# Mutations in a minibinder against an aldehyde-activating protein

The target is an aldehyde-activating protein from Alphaproteobacteria.

Target sequence: MTGKCLCGEASVTIDAKPEFINDCNCSLCRKAGGAWGYFPSASVQTSGKTFSISRPDKNPPSVEIHSCETCATTTHWVLTKSFKDQNPSVDQMGVNMRLFDPDELEGVEVRFPNGKDWVGEGPFGYRRTALTISGSTPW

Starting binder sequence: GYRERLMELMQQVERANTAGDFDLARAKAELLIALTKKGAGPGSQDPIAKMESIYSTSPPSDKDAYKRIIEAAFMIYLHLELSA

Co-folded model of the target and the binder:
Amino acid sequence: MTGKCLCGEASVTIDAKPEFINDCNCSLCRKAGGAWGYFPSASVQTSGKTFSISRPDKNPPSVEIHSCETCATTTHWVLTKSFKDQNPSVDQMGVNMRLFDPDELEGVEVRFPNGKDWVGEGPFGYRRTALTISGSTPW
Amino acid sequence: GYRERLMELMQQVERANTAGDFDLARAKAELLIALTKKGAGPGSQDPIAKMESIYSTSPPSDKDAYKRIIEAAFMIYLHLELSA
Repeated sequence: MTGKCLCGEASVTIDAKPEFINDCNCSLCRKAGGAWGYFPSASVQTSGKTFSISRPDKNPPSVEIHSCETCATTTHWVLTKSFKDQNPSVDQMGVNMRLFDPDELEGVEVRFPNGKDWVGEGPFGYRRTALTISGSTPW
Repeated sequence: GYRERLMELMQQVERANTAGDFDLARAKAELLIALTKKGAGPGSQDPIAKMESIYSTSPPSDKDAYKRIIEAAFMIYLHLELSA
């Protein structure tokens, strides 16, 4: 299944639906418009030109967030090289699940982490009950 | 800070596992799980439960179990990376 940015020039292809989607309300996710499915890197194909950023307030940054060079749609994140070199057992990347038609995501659980109110320590909480995408419970 | 302590423990489990020092790998994995639990509120339990299940059901010499524990801990670490 393939998700495309607004202008169609950047795309992400995945072999299967994610186990779940994280729709976080933290500043990054709200402002970038990203809601993440997580995948092994080998299971994801990306196409088209993107630019990337790392959060300047993270030292060192562990991820690079990609957006379409033309329309700025957020597409995916990947681990930084330095993080991968130091953490070889981690093989994850994120895909912005907003790239996909919601009808293609029927049956996928969406979780709502509360990144906004997280205090910087420990695991995060959830701001609302998870939903499963369907015609009667749309995402 | 907590983010750095998490990464340090993840790396310690990784190095012990790679070296085949399973006494050390298991000890560090236990500390990693305990560190993730210190800040846990109700409802933020999936990665912690996964780590605990793997830890309790896997033989101490199971290299793949430690990799799976590290990857589950990464999901908690990722929220620190992405959060405001």

All structures and binding outcomes here are computed, and none has been measured.

## 1. Glu14Gln

In the binder's first helix, Glu14 rests against target Pro88 and Ser89, hydrogen bonding to the serine's backbone and side chain. Glu14Gln is predicted to be damaging, so the starting design remains the current lead. The mutant cannot be placed reliably on the target, which leaves the cause unclear.

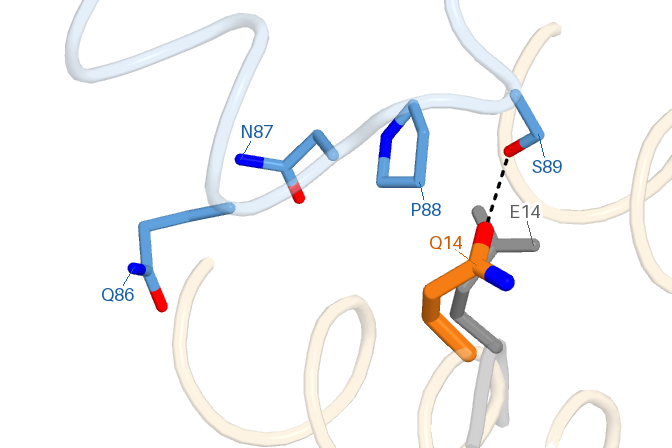
Glu14Gln, with the old side chain in gray, the new one in orange and target Gln86 to Ser89 in blue. In every panel, a dashed line is a polar contact in that particular model; only those that persist from model to model count as bonds in the text.

## 2. Glu71Asn

Binder Glu71, in helix 4, hydrogen bonds to target Gln92 and the backbone of Asp91. The shorter, neutral asparagine is predicted to be advantageous, and this candidate becomes the current lead. Asn71 keeps the backbone bond but gives up Gln92. Removing a negative charge near the target's aspartate may outweigh that loss.

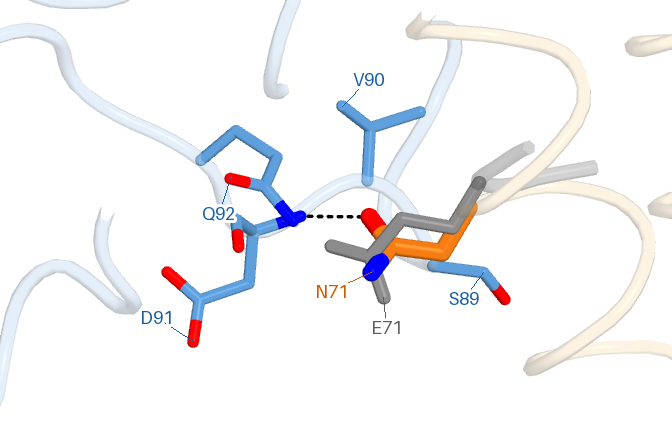
Glu71Asn beside target Ser89, Val90, Asp91 and Gln92.

## 3. Ala40Met

Ala40 sits in a binder loop and only grazes target Gly122 and Pro123. Methionine is predicted to be tolerated, without benefit, and is not kept. It reaches target Phe124, but perhaps buries too little surface to repay ordering a flexible side chain.

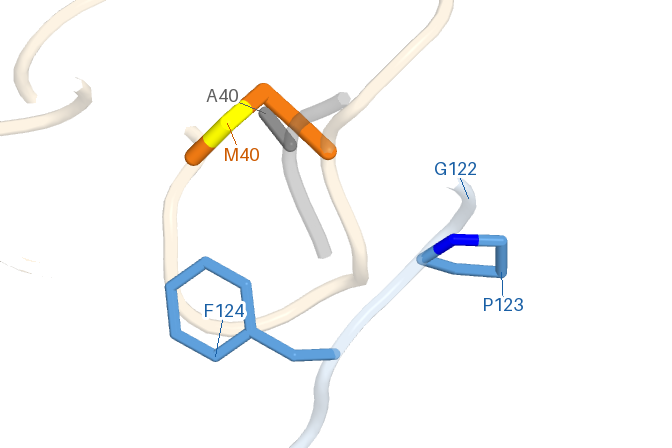
Ala40Met near target Gly122, Pro123 and Phe124.

## 4. Gly39Tyr/Tyr77Gln

The binder's loop residue Gly39 skims target Gly122 to Phe124, while its Tyr77, in helix 4, leans on target Phe83. Together the mutations are predicted to be neutral, and the current lead stands. Tyr39 meets target Glu121, whereas Gln77 finds no lasting partner. A gain may offset a loss, though the pair cannot establish that.

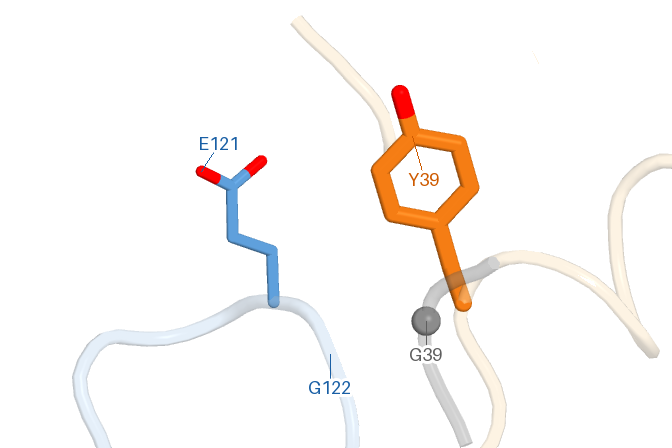
Gly39Tyr with target Glu121 and Gly122.

## 5. Glu14Gln

This mutation now comes in the binder carrying Asn71, where Glu14 still touches target Pro88 and hydrogen bonds to Ser89. Here it is predicted to be tolerated, though it is not carried forward. Gln14 preserves those interactions and reaches target Asn87 and the Gln86 backbone. An amide can apparently do the carboxylate's job, but the contrast with candidate 1 suggests that this depends on the rest of the binder.

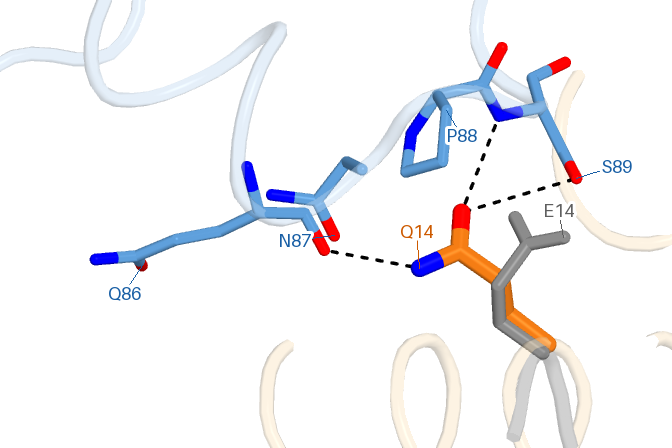
Glu14Gln alongside target Gln86, Asn87, Pro88 and Ser89.

## 6. Leu82Ala

Just beyond helix 4, binder Leu82 contacts target Leu28, and its backbone hydrogen bonds to target Arg55. Trimming it to alanine is predicted to make little difference, so leucine stays. The backbone bond survives while the Leu28 contact disappears, suggesting that the leucine side chain contributes little.

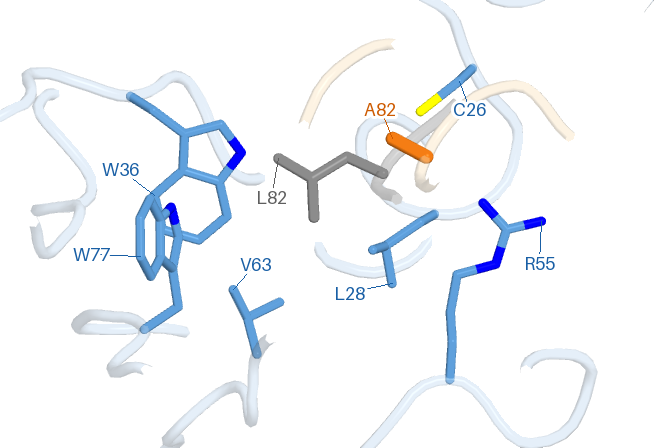
Leu82Ala among target Cys26, Leu28, Trp36, Arg55, Val63 and Trp77.

## 7. Leu80Ile

Leu80, late in the binder's helix 4, lies against target Trp118 and makes a backbone hydrogen bond to target Lys58. Isoleucine is predicted to be tolerated and does not displace the current lead. Both interactions persist, as seems reasonable for a hydrophobic residue of equal size.

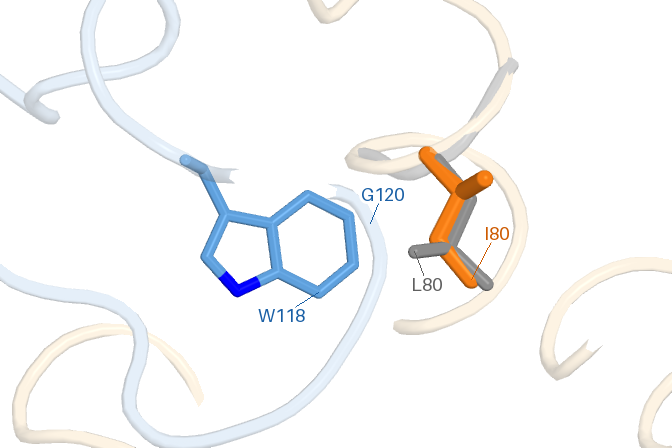
Leu80Ile next to target Trp118 and Gly120.

## 8. Leu82Phe

An aromatic ring replaces binder Leu82, whose side chain touches target Leu28. The mutation is predicted to be strongly advantageous and is carried forward. Phe82 loses the backbone bond to target Arg55 but settles among target Cys26, Leu28, Cys29, Trp36, Val63, Ile65 and Trp77. The ring probably fills a hydrophobic pocket that leucine scarcely enters, which would also explain why alanine costs so little.

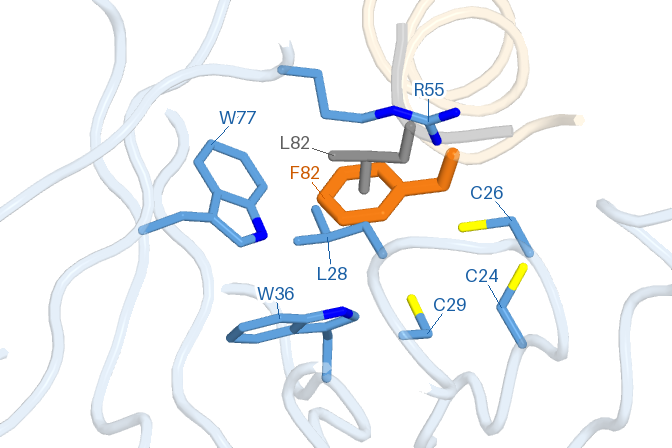
Leu82Phe with target residues including Cys26, Leu28, Cys29, Trp36 and Trp77.

## 9. Gly43Ala/Leu80Phe

In helix 3, binder Gly43 hydrogen bonds through its backbone to target Arg111 and Tyr126, while binder Leu80 now touches target Gly120 as well as Trp118. This pair is predicted to be advantageous and joins the current lead.

Ala43 trades its earlier bonds for a backbone bond with target Phe124, and nestles against Phe124 and Tyr126. Neighboring binder Pro42 gains contact with target Gly125 and Tyr126. Phe80 keeps leucine's partners, perhaps covering them more fully. Closer packing at either site could account for the gain.

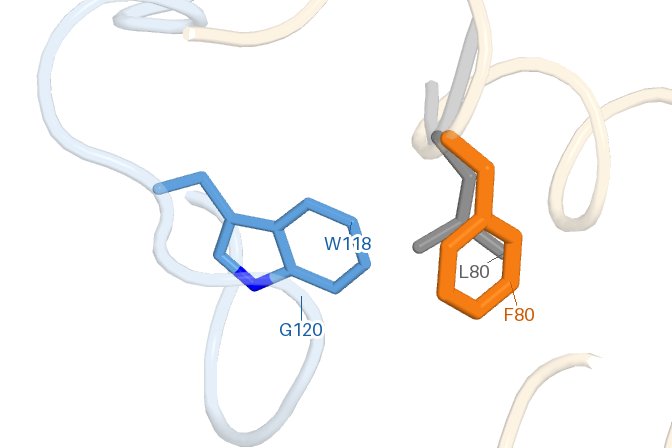
Leu80Phe beside target Trp118 and Gly120.

## 10. Asp46Gln

Binder Asp46, in helix 3, forms a salt bridge with target Arg111. The prediction for glutamine is neutral, and aspartate is retained. Gln46 hydrogen bonds to target Arg111 and Glu19, which plausibly compensates for the lost charge pairing.

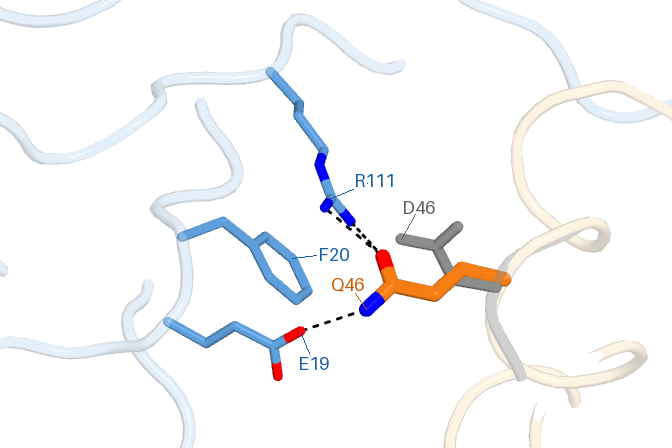
Asp46Gln near target Glu19, Phe20 and Arg111.

## 11. Glu81Asp/Ser83Thr

Binder Glu81 ends helix 4, hydrogen bonding to target Ser62 and Arg55 and touching Val63. In the binder's tail, Ser83 bonds to target Arg55 and Lys58 and lies against Gly115 and Trp118. The combination is predicted to be damaging and is dropped.

Asp81 retains glutamate's partners, but Thr83 loses target Lys58 and Gly115 while gaining a bond to the Trp118 backbone. Losing the lysine bonds may be responsible, although a cost from the shorter acid cannot be excluded.

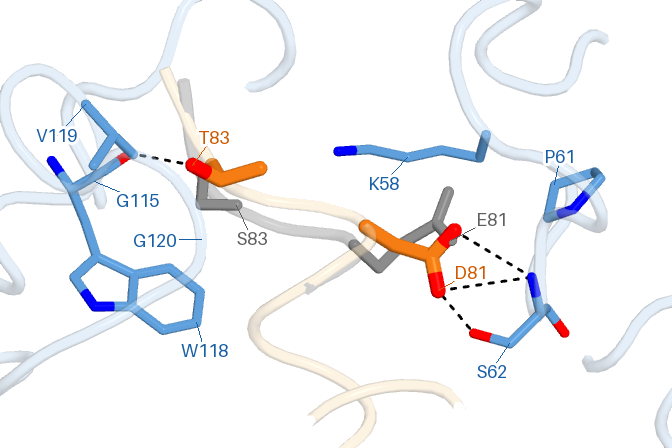
Glu81Asp/Ser83Thr with target residues including Lys58, Ser62, Gly115 and Trp118.

## 12. Ala40Ile/Phe80Tyr

Binder Ala40 brushes target Pro123, and binder Phe80 covers target Trp118 and Gly120. The double mutation is predicted to be tolerated, leaving the current lead unchanged. Ile40 reaches target Trp118 and Phe124, with a backbone bond to the latter, and Tyr80 keeps phenylalanine's contacts. Losses nearby, including that of binder His79 against Trp118, may cancel the added packing.

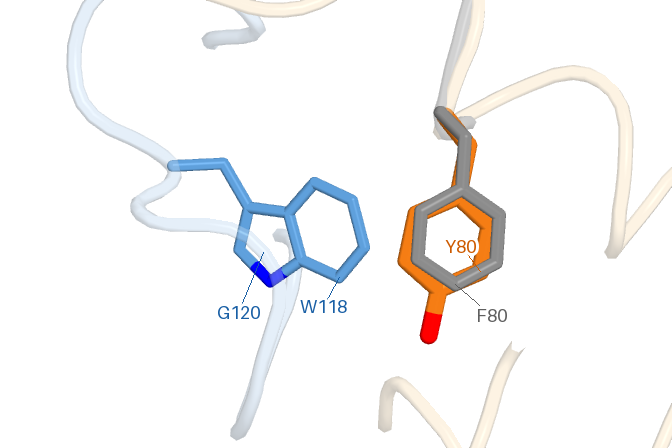
Phe80Tyr alongside target Trp118 and Gly120.

## 13. His79Lys

From helix 4, binder His79 presses against target Trp118 and Phe124. Lysine is predicted to be neutral and is not adopted. It touches the same rings, so its long aliphatic stem can probably stand in for histidine.

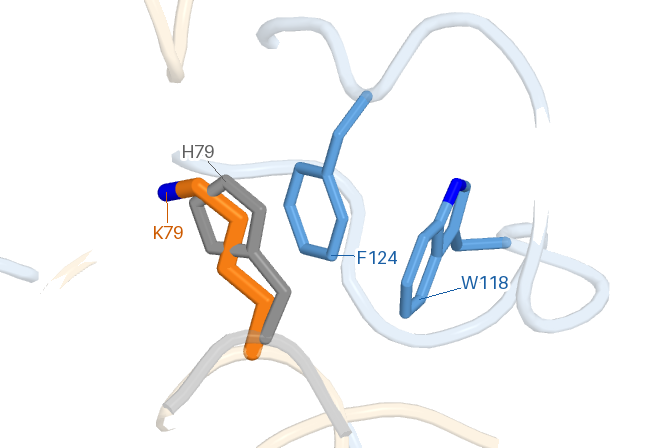
His79Lys with target Trp118 and Phe124.

## 14. Ala84Arg

The binder's C-terminal Ala84 makes backbone hydrogen bonds with target Ser27 and Gly115. Arginine is predicted to be tolerated but no better, so alanine remains. The bonds are unchanged and the new side chain adds none, suggesting that this position works through its main chain.

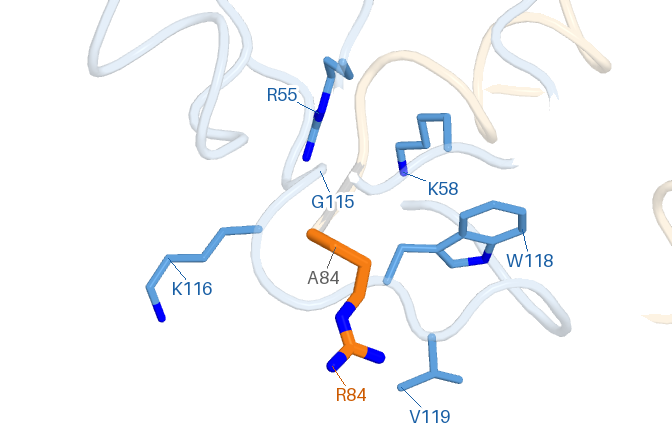
Ala84Arg near target residues including Arg55, Lys58, Gly115 and Trp118.

## 15. Arg3Leu/Glu14Gly

Both mutations fall in the binder's first helix, where Arg3 lightly touches target Asn59 and Pro60, and Glu14 engages target Pro88 and Ser89. This candidate is predicted to be severely damaging and is discarded.

Neither new residue holds a stable contact, and the binder appears to reorient, bringing its Thr18, Gly20 and Phe22 to target Tyr126, Phe124 and Trp118. Glycine removes the bonds to Ser89 and may loosen the helix, but its effect cannot be separated from that of Arg3Leu.

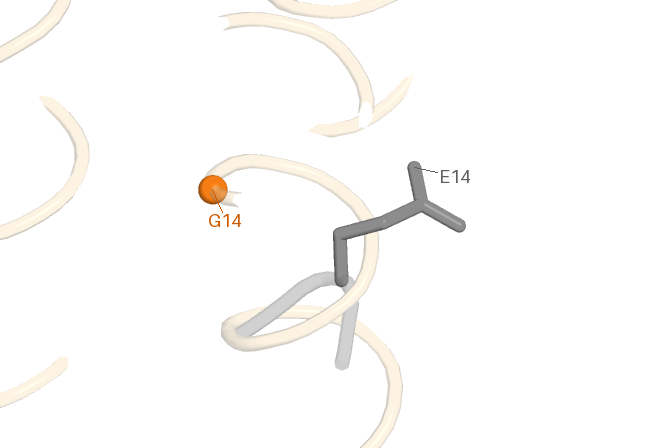
Glu14Gly, with the old binder superposed on the new pose and no target residue near enough to draw.

## 16. Phe80Val

A small, branched side chain replaces binder Phe80, which spans target Trp118 and Gly120. Valine is predicted to be damaging, and phenylalanine stays. Val80 keeps Trp118 and the backbone bond to target Lys58 but misses Gly120, while binder His79, Glu81 and Ser83 also lose interactions. Valine is probably too small to seat this segment well.

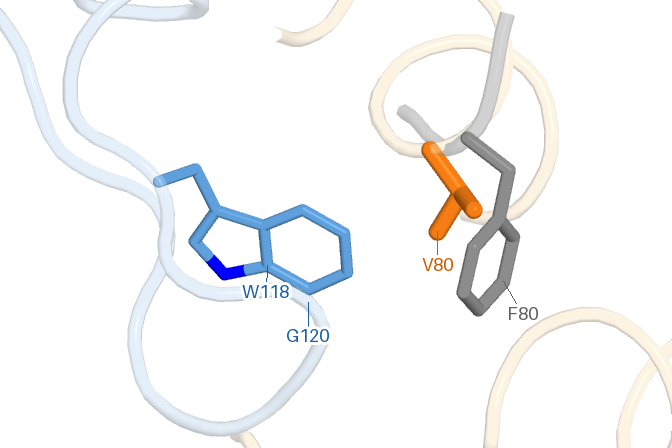
Phe80Val next to target Trp118 and Gly120.

## What the predictions favor

The best design is candidate 9, which carries Gly43Ala/Glu71Asn/Leu80Phe/Leu82Phe and is predicted to be far better than the start, with a confidently modelled interface.

Final binder sequence: GYRERLMELMQQVERANTAGDFDLARAKAELLIALTKKGAGPASQDPIAKMESIYSTSPPSDKDAYKRIINAAFMIYLHFEFSA

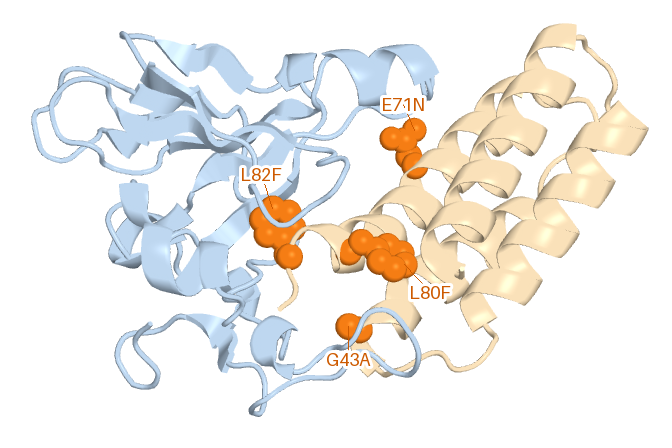
The final complex, with the target in pale blue, the binder in pale orange and side chains that differ from the start as orange spheres.

The predictions favor a binder built around helix 4 and its tail. The clearest preference is for phenylalanine at binder position 82, in the pocket lined by target Cys26, Leu28, Cys29, Trp36 and Trp77. Position 80 suits a large side chain against target Trp118 and Gly120, and position 71 prefers asparagine to glutamate near target Asp91. Binder Phe74, Met75 and Leu78 provide hydrophobic packing across target Tyr38, Trp77, Leu79 and Phe83, although no mutation tests them.

Around this core, the modelled interface places binder Ala43 against target Phe124 and Tyr126, and uses binder Glu14, Glu81 and Ser83 to hydrogen bond with target Ser89, Ser62 and Lys58, respectively. Binder positions 40, 46, 79 and 84 accept the replacements tried without predicted gain. The predictions argue against shrinking position 80 to valine, combining Glu81Asp with Ser83Thr, and especially stripping polar side chains from the first helix with Arg3Leu/Glu14Gly.